Client: My target is a bacterial clan AA aspartic protease, with this sequence: MKAVLRGEIRNSIPYFRYRLGSDGTLELSSRHGNEITADTGFSGTIALPEETLERMAVEFAAVEEFRLADGQRVELPIFWGTVNLNGEEIETWFIPGDPLVGMEFFEVAGTQLNLDFKTGTIDLKR

The starting design is a 78-residue minibinder: MDDKMLIKAFKINAPGIKKEAQKDKDALKEYVIKLRDKFREQFGKTSYSEEIVEKMRKIMKDKGLSDDQIDFVLEILN

Backbone model:
């Protein structure tokens, strides 16, 4: 298996990086952009701030229920859009929120999520 | 359900409305009908209050749609 996305662990929190593409896609990057938390407690795909979503080429798809960490359930709008990962376009769902990448995205985009606390790295592998 | 959630969804979708409006009127119509059907399905609304319509107008105007384009979109949605 080879890493398709690499990130850093800082203060026990794993991060990847993201930036907006000029075509309204989300680029996930090993090297460039703002931090996005890799959150295995988030069952969805990708959360991004409302302001960020407003700058993307996304389409409202549905209202779905999500479970918060404290067990509360909330309804959120989800949006169909595109992630660019190493030049590959992956169509997926987005929700408004703090920047998070969740379990559904890891499952779609890779086969293994590796956290190495000795080196302070996180890798999404395919 | 929730007028705040509907406005949030509309605001996030407004750039798509503008993009289709720049193509041609048929593209805009098709996009807005799809959005309308999604809103009806998900929020259970077939018409909107004056407050909501005015928020939608402001959002579209801020994105640079013309008054004629805004009226066209609202005629389909509302």

How does it sit on the target?

Consultant: Every structure and binding outcome here is computed, not measured. The binder lays two helices against the target. On helix 1, M5 lies over the target's V63 and E75 to P77, A9 meets F60 and F79, and I12 rests against E50, L53 and F79. The binder's K11 forms a salt bridge with the target's E54, and N13 hydrogen-bonds to the backbone of F60. On helix 2, L35, K38, F39, Q42 and F43 gather around that same F60, while K34 pairs with the target's E59.

Client: Does a variant with M5Q, I12Q, F43R and K63S hold on to the target more tightly?

Consultant: Seemingly not; its predicted grip loosens drastically, and it has no reliable placement on the target. The binder's M5, I12 and F43 all cover nonpolar target surface, including V63, L53, F79 and F60. Making them polar plausibly spoils that fit, though no single edit can be blamed. The starting design remains the incumbent, the best so far.

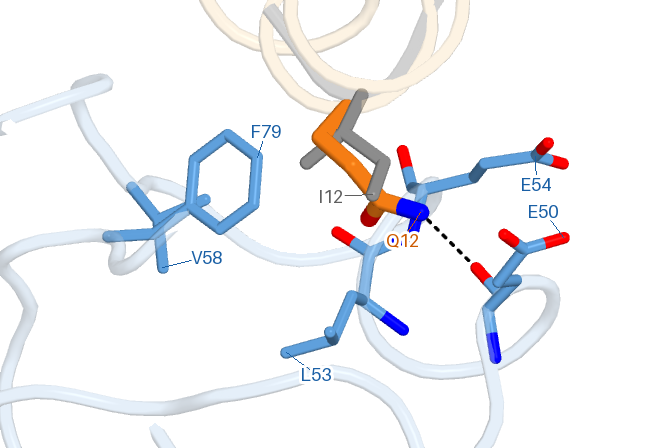
I12Q near the target's E50, L53 and F79, with the old side chain gray, the new one orange and target residues blue. Each close-up shows one of several predicted models, with close polar atoms joined by dashes; the text goes by what most predictions agree on, which may be fewer bonds.

Client: What is the expected outcome of G16A relative to the incumbent?

Consultant: Binding is likely improved, so the edit is kept. The glycine in helix 1 makes no lasting contact, and alanine only grazes the target's V58. The binder's K8 also gains a salt bridge with E50 and its Y31 meets E59, while L35 leaves F60. Alanine favors a helix more than glycine does, so a steadier helix may matter more than the added contact.

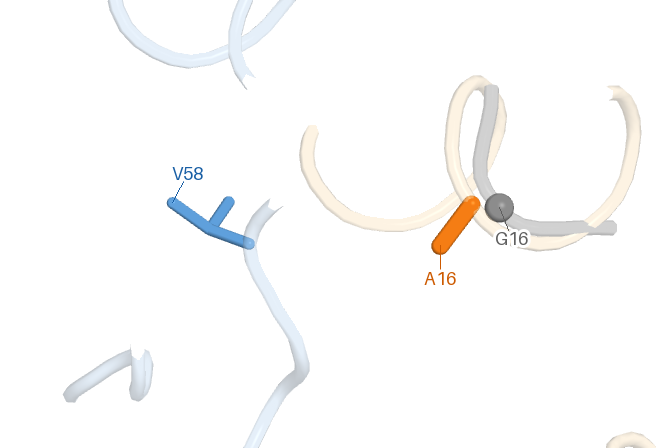
G16A beside the target's V58.

Client: Tell me whether the K8R variant gains or loses affinity.

Consultant: It gains predicted affinity and becomes the incumbent. Lysine already forms a salt bridge with the target's E50. Arginine keeps it and also lies against P77 and P96, probably because its broad, flat end can cover proline rings while still offering a positive charge. On helix 3, the binder's K63 picks up a hydrogen bond to the backbone of the target's E54.

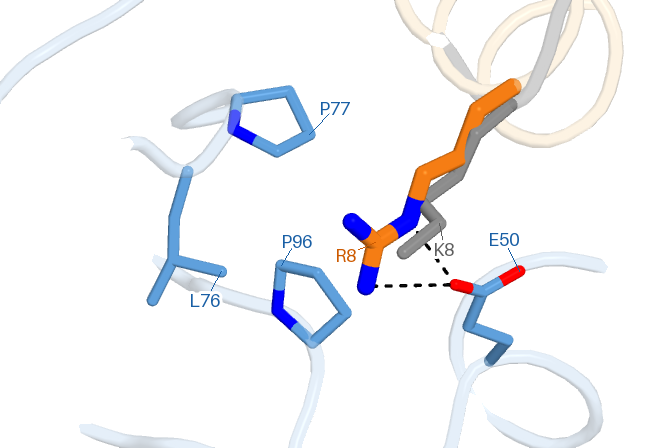
K8R with the target's E50, P77 and P96.

Client: I'm thinking about K38R. Worth it?

Consultant: Probably, yes. A gain in binding is predicted, and the edit carries forward. Lysine at this helix 2 position simply leans on the target's F60. Arginine retains that contact, reaches A61, forms a salt bridge with E59 and hydrogen-bonds to the F60 backbone. Its several hydrogen-bond donors seem well suited to a strand offering both an acid and exposed backbone.

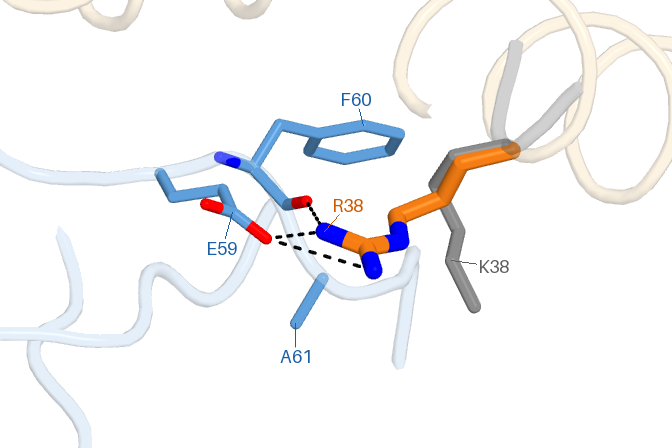
K38R with the target's E59, F60 and A61.

Client: Does A9Q weaken or strengthen the association?

Consultant: It weakens it severely in the prediction, leaving no dependable bound arrangement, so A9 stays. That alanine sits directly against the target's F60. My inference is that a longer side chain has too little room there, and burying a polar amide may add to the cost.

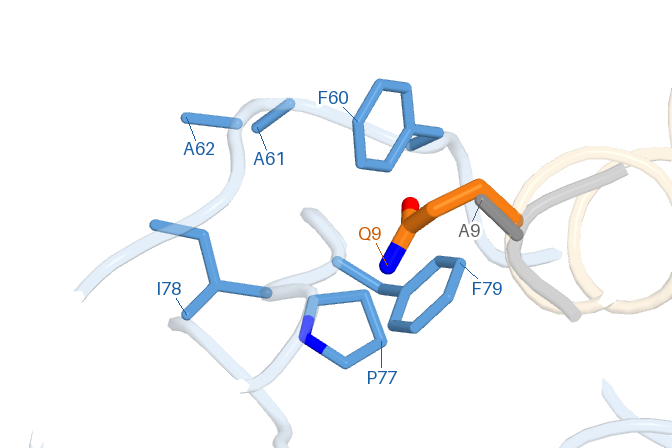
A9Q, with the variant laid onto the earlier design's pose, near the target's F60, P77 and F79.

Client: What happens to binding when the binder carries P15K?

Consultant: Binding is predicted to improve, making this the new incumbent. Proline touches the target's E54, whereas lysine extends along R55, M56 and A57. No salt bridge appears, so the benefit may come from that wider contact, from removing a proline that strains helix 1, or both.

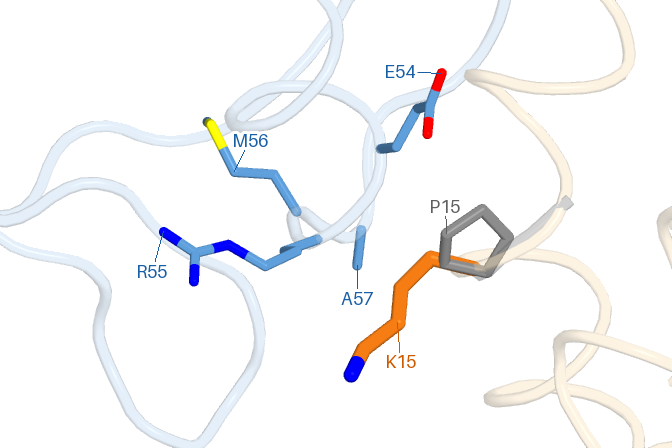
P15K alongside the target's E54, R55, M56 and A57.

Client: Does the K63Y variant hold on more tightly?

Consultant: Seemingly not; its modelled grip loosens, and the edit is dropped. Both lysine and tyrosine hydrogen-bond to the backbone of the target's E54, so the contacts don't explain the decline.

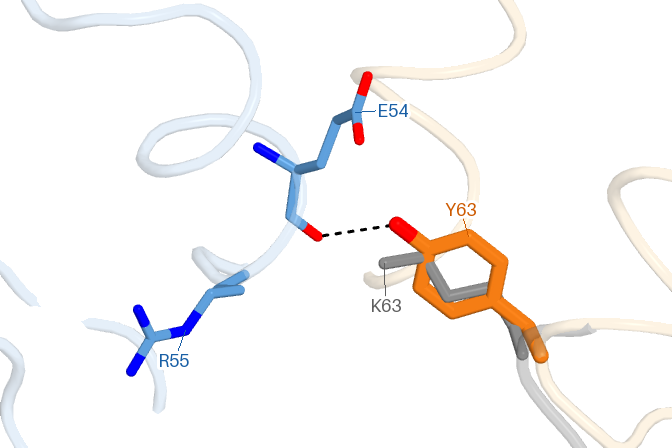
K63Y near the target's E54 and R55.

Client: Give me the expected outcome of K19R against the incumbent.

Consultant: Binding is likely impaired, so K19 stays. This helix 1 lysine hydrogen-bonds to the backbone of the target's D23. Arginine gives that up and rests against A57, while the binder's R38 shifts its packing from A61 to E59. The charge is unchanged, so the lost hydrogen bond is a plausible cause.

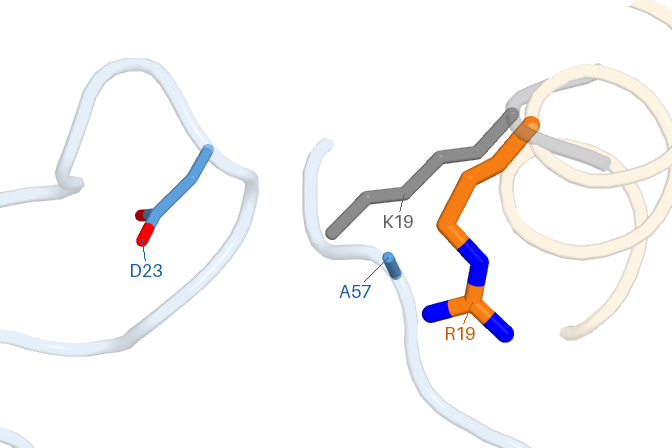
K19R with the target's D23 and A57.

Client: Does combining R8G, Y31F, F39D and K63R gain or lose affinity?

Consultant: It loses a great deal of predicted affinity, and no trustworthy complex emerges. Glycine removes the side chain that pairs with the target's E50, and aspartate puts a charge where the binder's F39 meets the target's F60 ring. Either could be costly, but their effects can't be separated from those of the other edits. The incumbent stands.

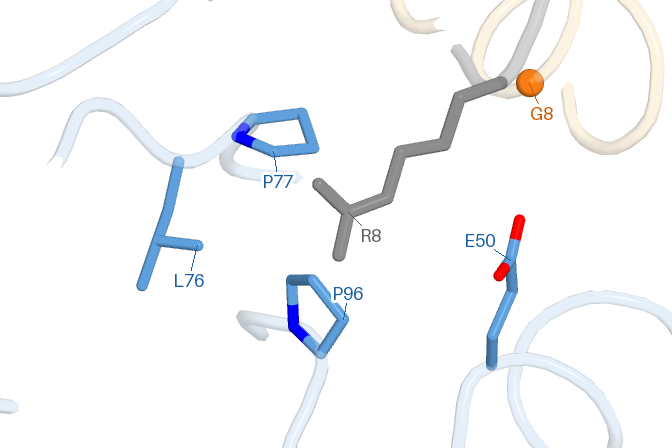
R8G near the target's E50, P77 and P96.

Client: How about M5P, R8V, R38K and F43W together? Worth it?

Consultant: Probably not; binding is predicted to fall sharply, so none is kept. The binder shifts on the target. P5 still touches the target's E75 but loses P77, V8 cannot form the E50 salt bridge, and K38 gives up the bonds to E59 and the F60 backbone. W43 keeps the contacts of phenylalanine. The binder's N13 also loses its hydrogen bond to F60. The damage is widespread and can't be assigned to one edit.

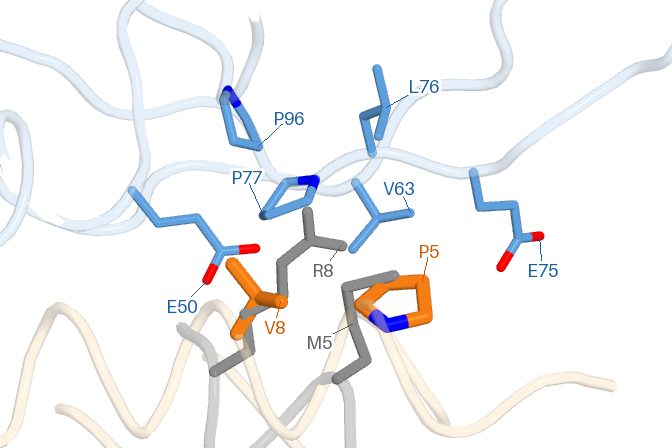
R8V and M5P with the target's E50, E75, P77 and P96.

Client: Does K63A weaken or strengthen the association?

Consultant: Neither; predicted binding is about the same, and the incumbent keeps K63. Alanine loses the hydrogen bond to the target's E54 backbone, while the binder's K11 forms a salt bridge with E54. So the bond from position 63 looks dispensable or easily compensated. With tyrosine, keeping it is no guarantee either.

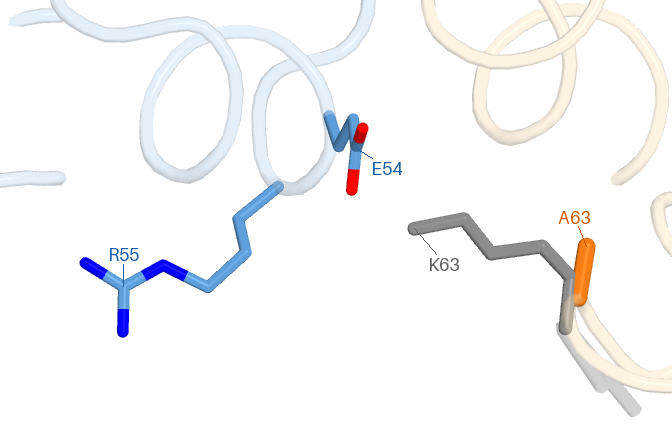
K63A near the target's E54 and R55.

Client: What happens to binding with K11Y?

Consultant: It probably deteriorates, so the edit is set aside. Lysine lies against the target's E54, and tyrosine touches both E54 and E50, while the binder's K63 gains a salt bridge with E54. Despite the added contact, a neutral ring may suit this acidic patch less well than a flexible, positive side chain.

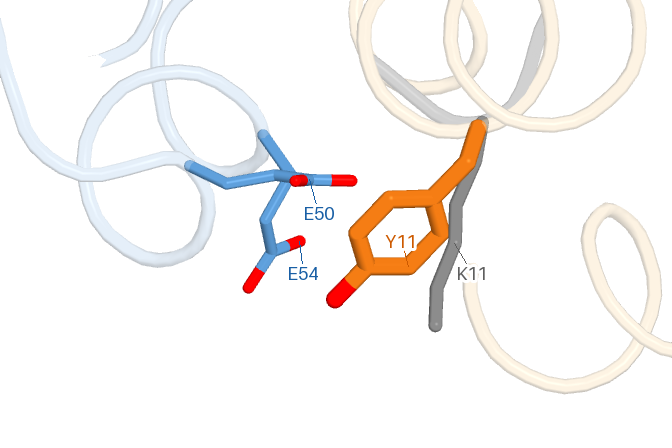
K11Y with the target's E50 and E54.

Client: Does the R8A variant hold on more tightly?

Consultant: Seemingly not; its predicted grip is far looser, and R8 stays. Alanine only brushes the target's E50, losing the salt bridge and the contacts with P77 and P96. Gains nearby, including the binder's M5 reaching V63 and K11 pairing with E54, don't compensate. As a lone edit, this is direct evidence that the arginine matters, presumably through both charge and reach.

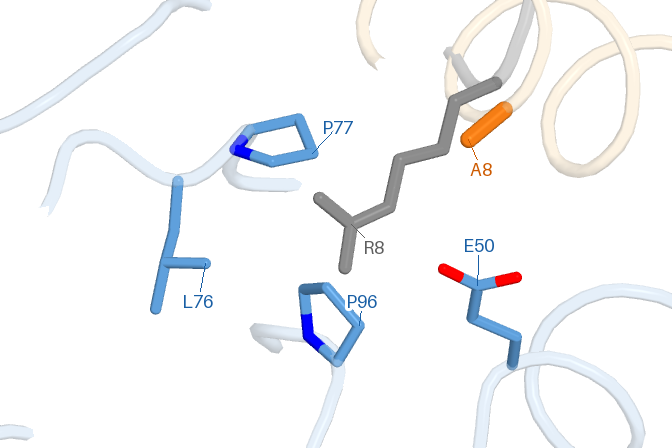
R8A near the target's E50, P77 and P96.

Client: What do you expect from M1P, K18L, F39L and F72L, relative to the incumbent?

Consultant: Binding is likely improved, and all four carry forward. P1 adds a contact with the target's V63, and L39 keeps a nonpolar side chain against F60. Positions 18 and 72 have no persistent target contact before or after, so any effect there is presumably through the binder's fold. The gain comes despite R8 leaving the target's P96 and K34 losing its salt bridge with E59. No edit can claim the credit alone.

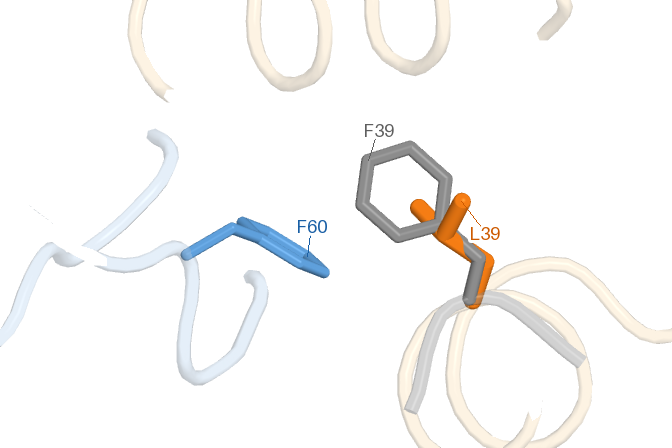
F39L against the target's F60.

Client: Tell me whether A9M gains or loses affinity.

Consultant: It loses predicted affinity by a wide margin, so alanine stays. Methionine touches the target's F79 as well as F60, but neighboring contacts break: the binder's R8 leaves P77, N13 leaves E59 and A16 leaves A57. Since both polar glutamine and nonpolar methionine do badly here, size is the likely problem. A longer side chain may prop helix 1 away from the surface.

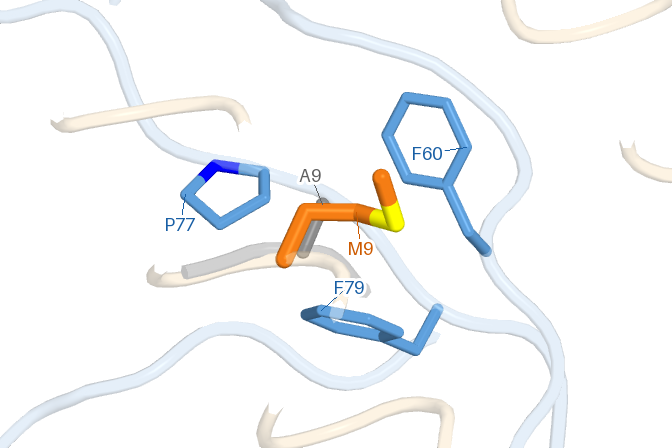
A9M with the target's F60, P77 and F79.

Client: I'm considering M5K, R8F, I12V and L39N together. Worth it?

Consultant: Probably not; a steep fall in binding is predicted, with no credible docked arrangement. The edits put a charge against the target's L76 and P77, remove the partner of E50, shorten the side chain on L53 and F79, and place an amide against F60. Each is a reasonable suspect, but none is isolated. The incumbent stays.

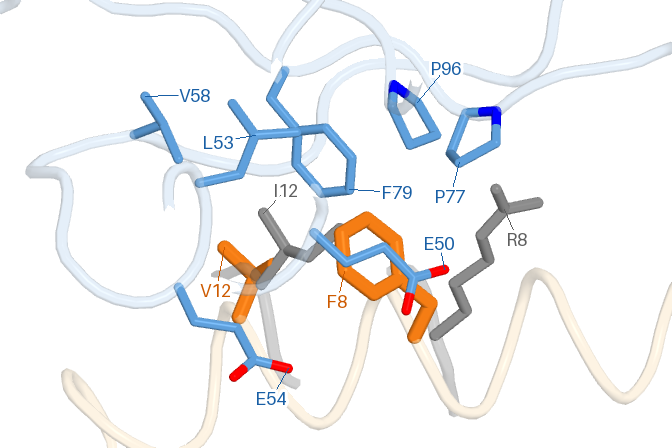
R8F and I12V near the target's E50, L53, P77 and F79.

Client: Which design is best overall?

Consultant: The one carrying M1P, K8R, P15K, G16A, K18L, K38R, F39L and F72L. It is predicted to bind far better than the start, with a confidently modelled interface.

Its sequence is: PDDKMLIRAFKINAKAILKEAQKDKDALKEYVIKLRDRLREQFGKTSYSEEIVEKMRKIMKDKGLSDDQIDLVLEILN

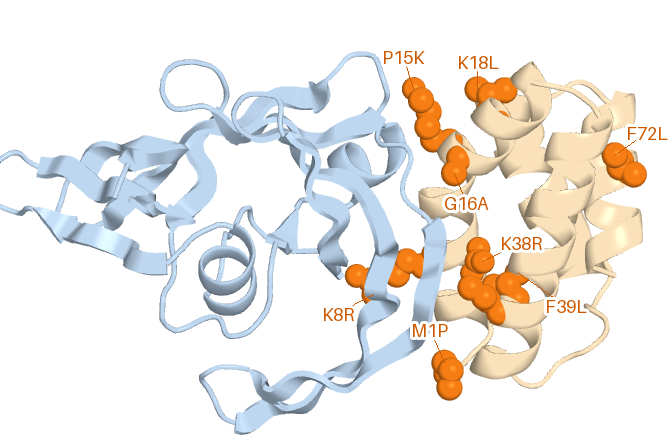
The whole final complex, with the target pale blue, the binder pale orange and side chains that differ from the start as orange spheres.

Client: So what does this target want from a binder?

Consultant: The predictions favor nonpolar cover for the target's F60, F79, V63 and P77, flanked by positive side chains that reach its glutamates. The binder's M5, I12, L39 and F43 supply that cover, although they are only changed in combinations, so their individual importance is uncertain. N13 and Q42 hydrogen-bond to the backbone of the target's F60 and V63.

Single edits give the firmest guidance. They favor arginine at binder position 8, for E50 and P77, and at 38, for E59 and the F60 backbone. Position 9 does best with small alanine. Along helix 1, lysine is preferred to proline at 15, alanine to glycine at 16, lysine to tyrosine at 11 and lysine to arginine at 19. Position 63 tolerates alanine but fares worse with tyrosine.

Above all, the predictions argue against enlarging position 9, cutting back R8, or making several of the nonpolar contact residues polar at once.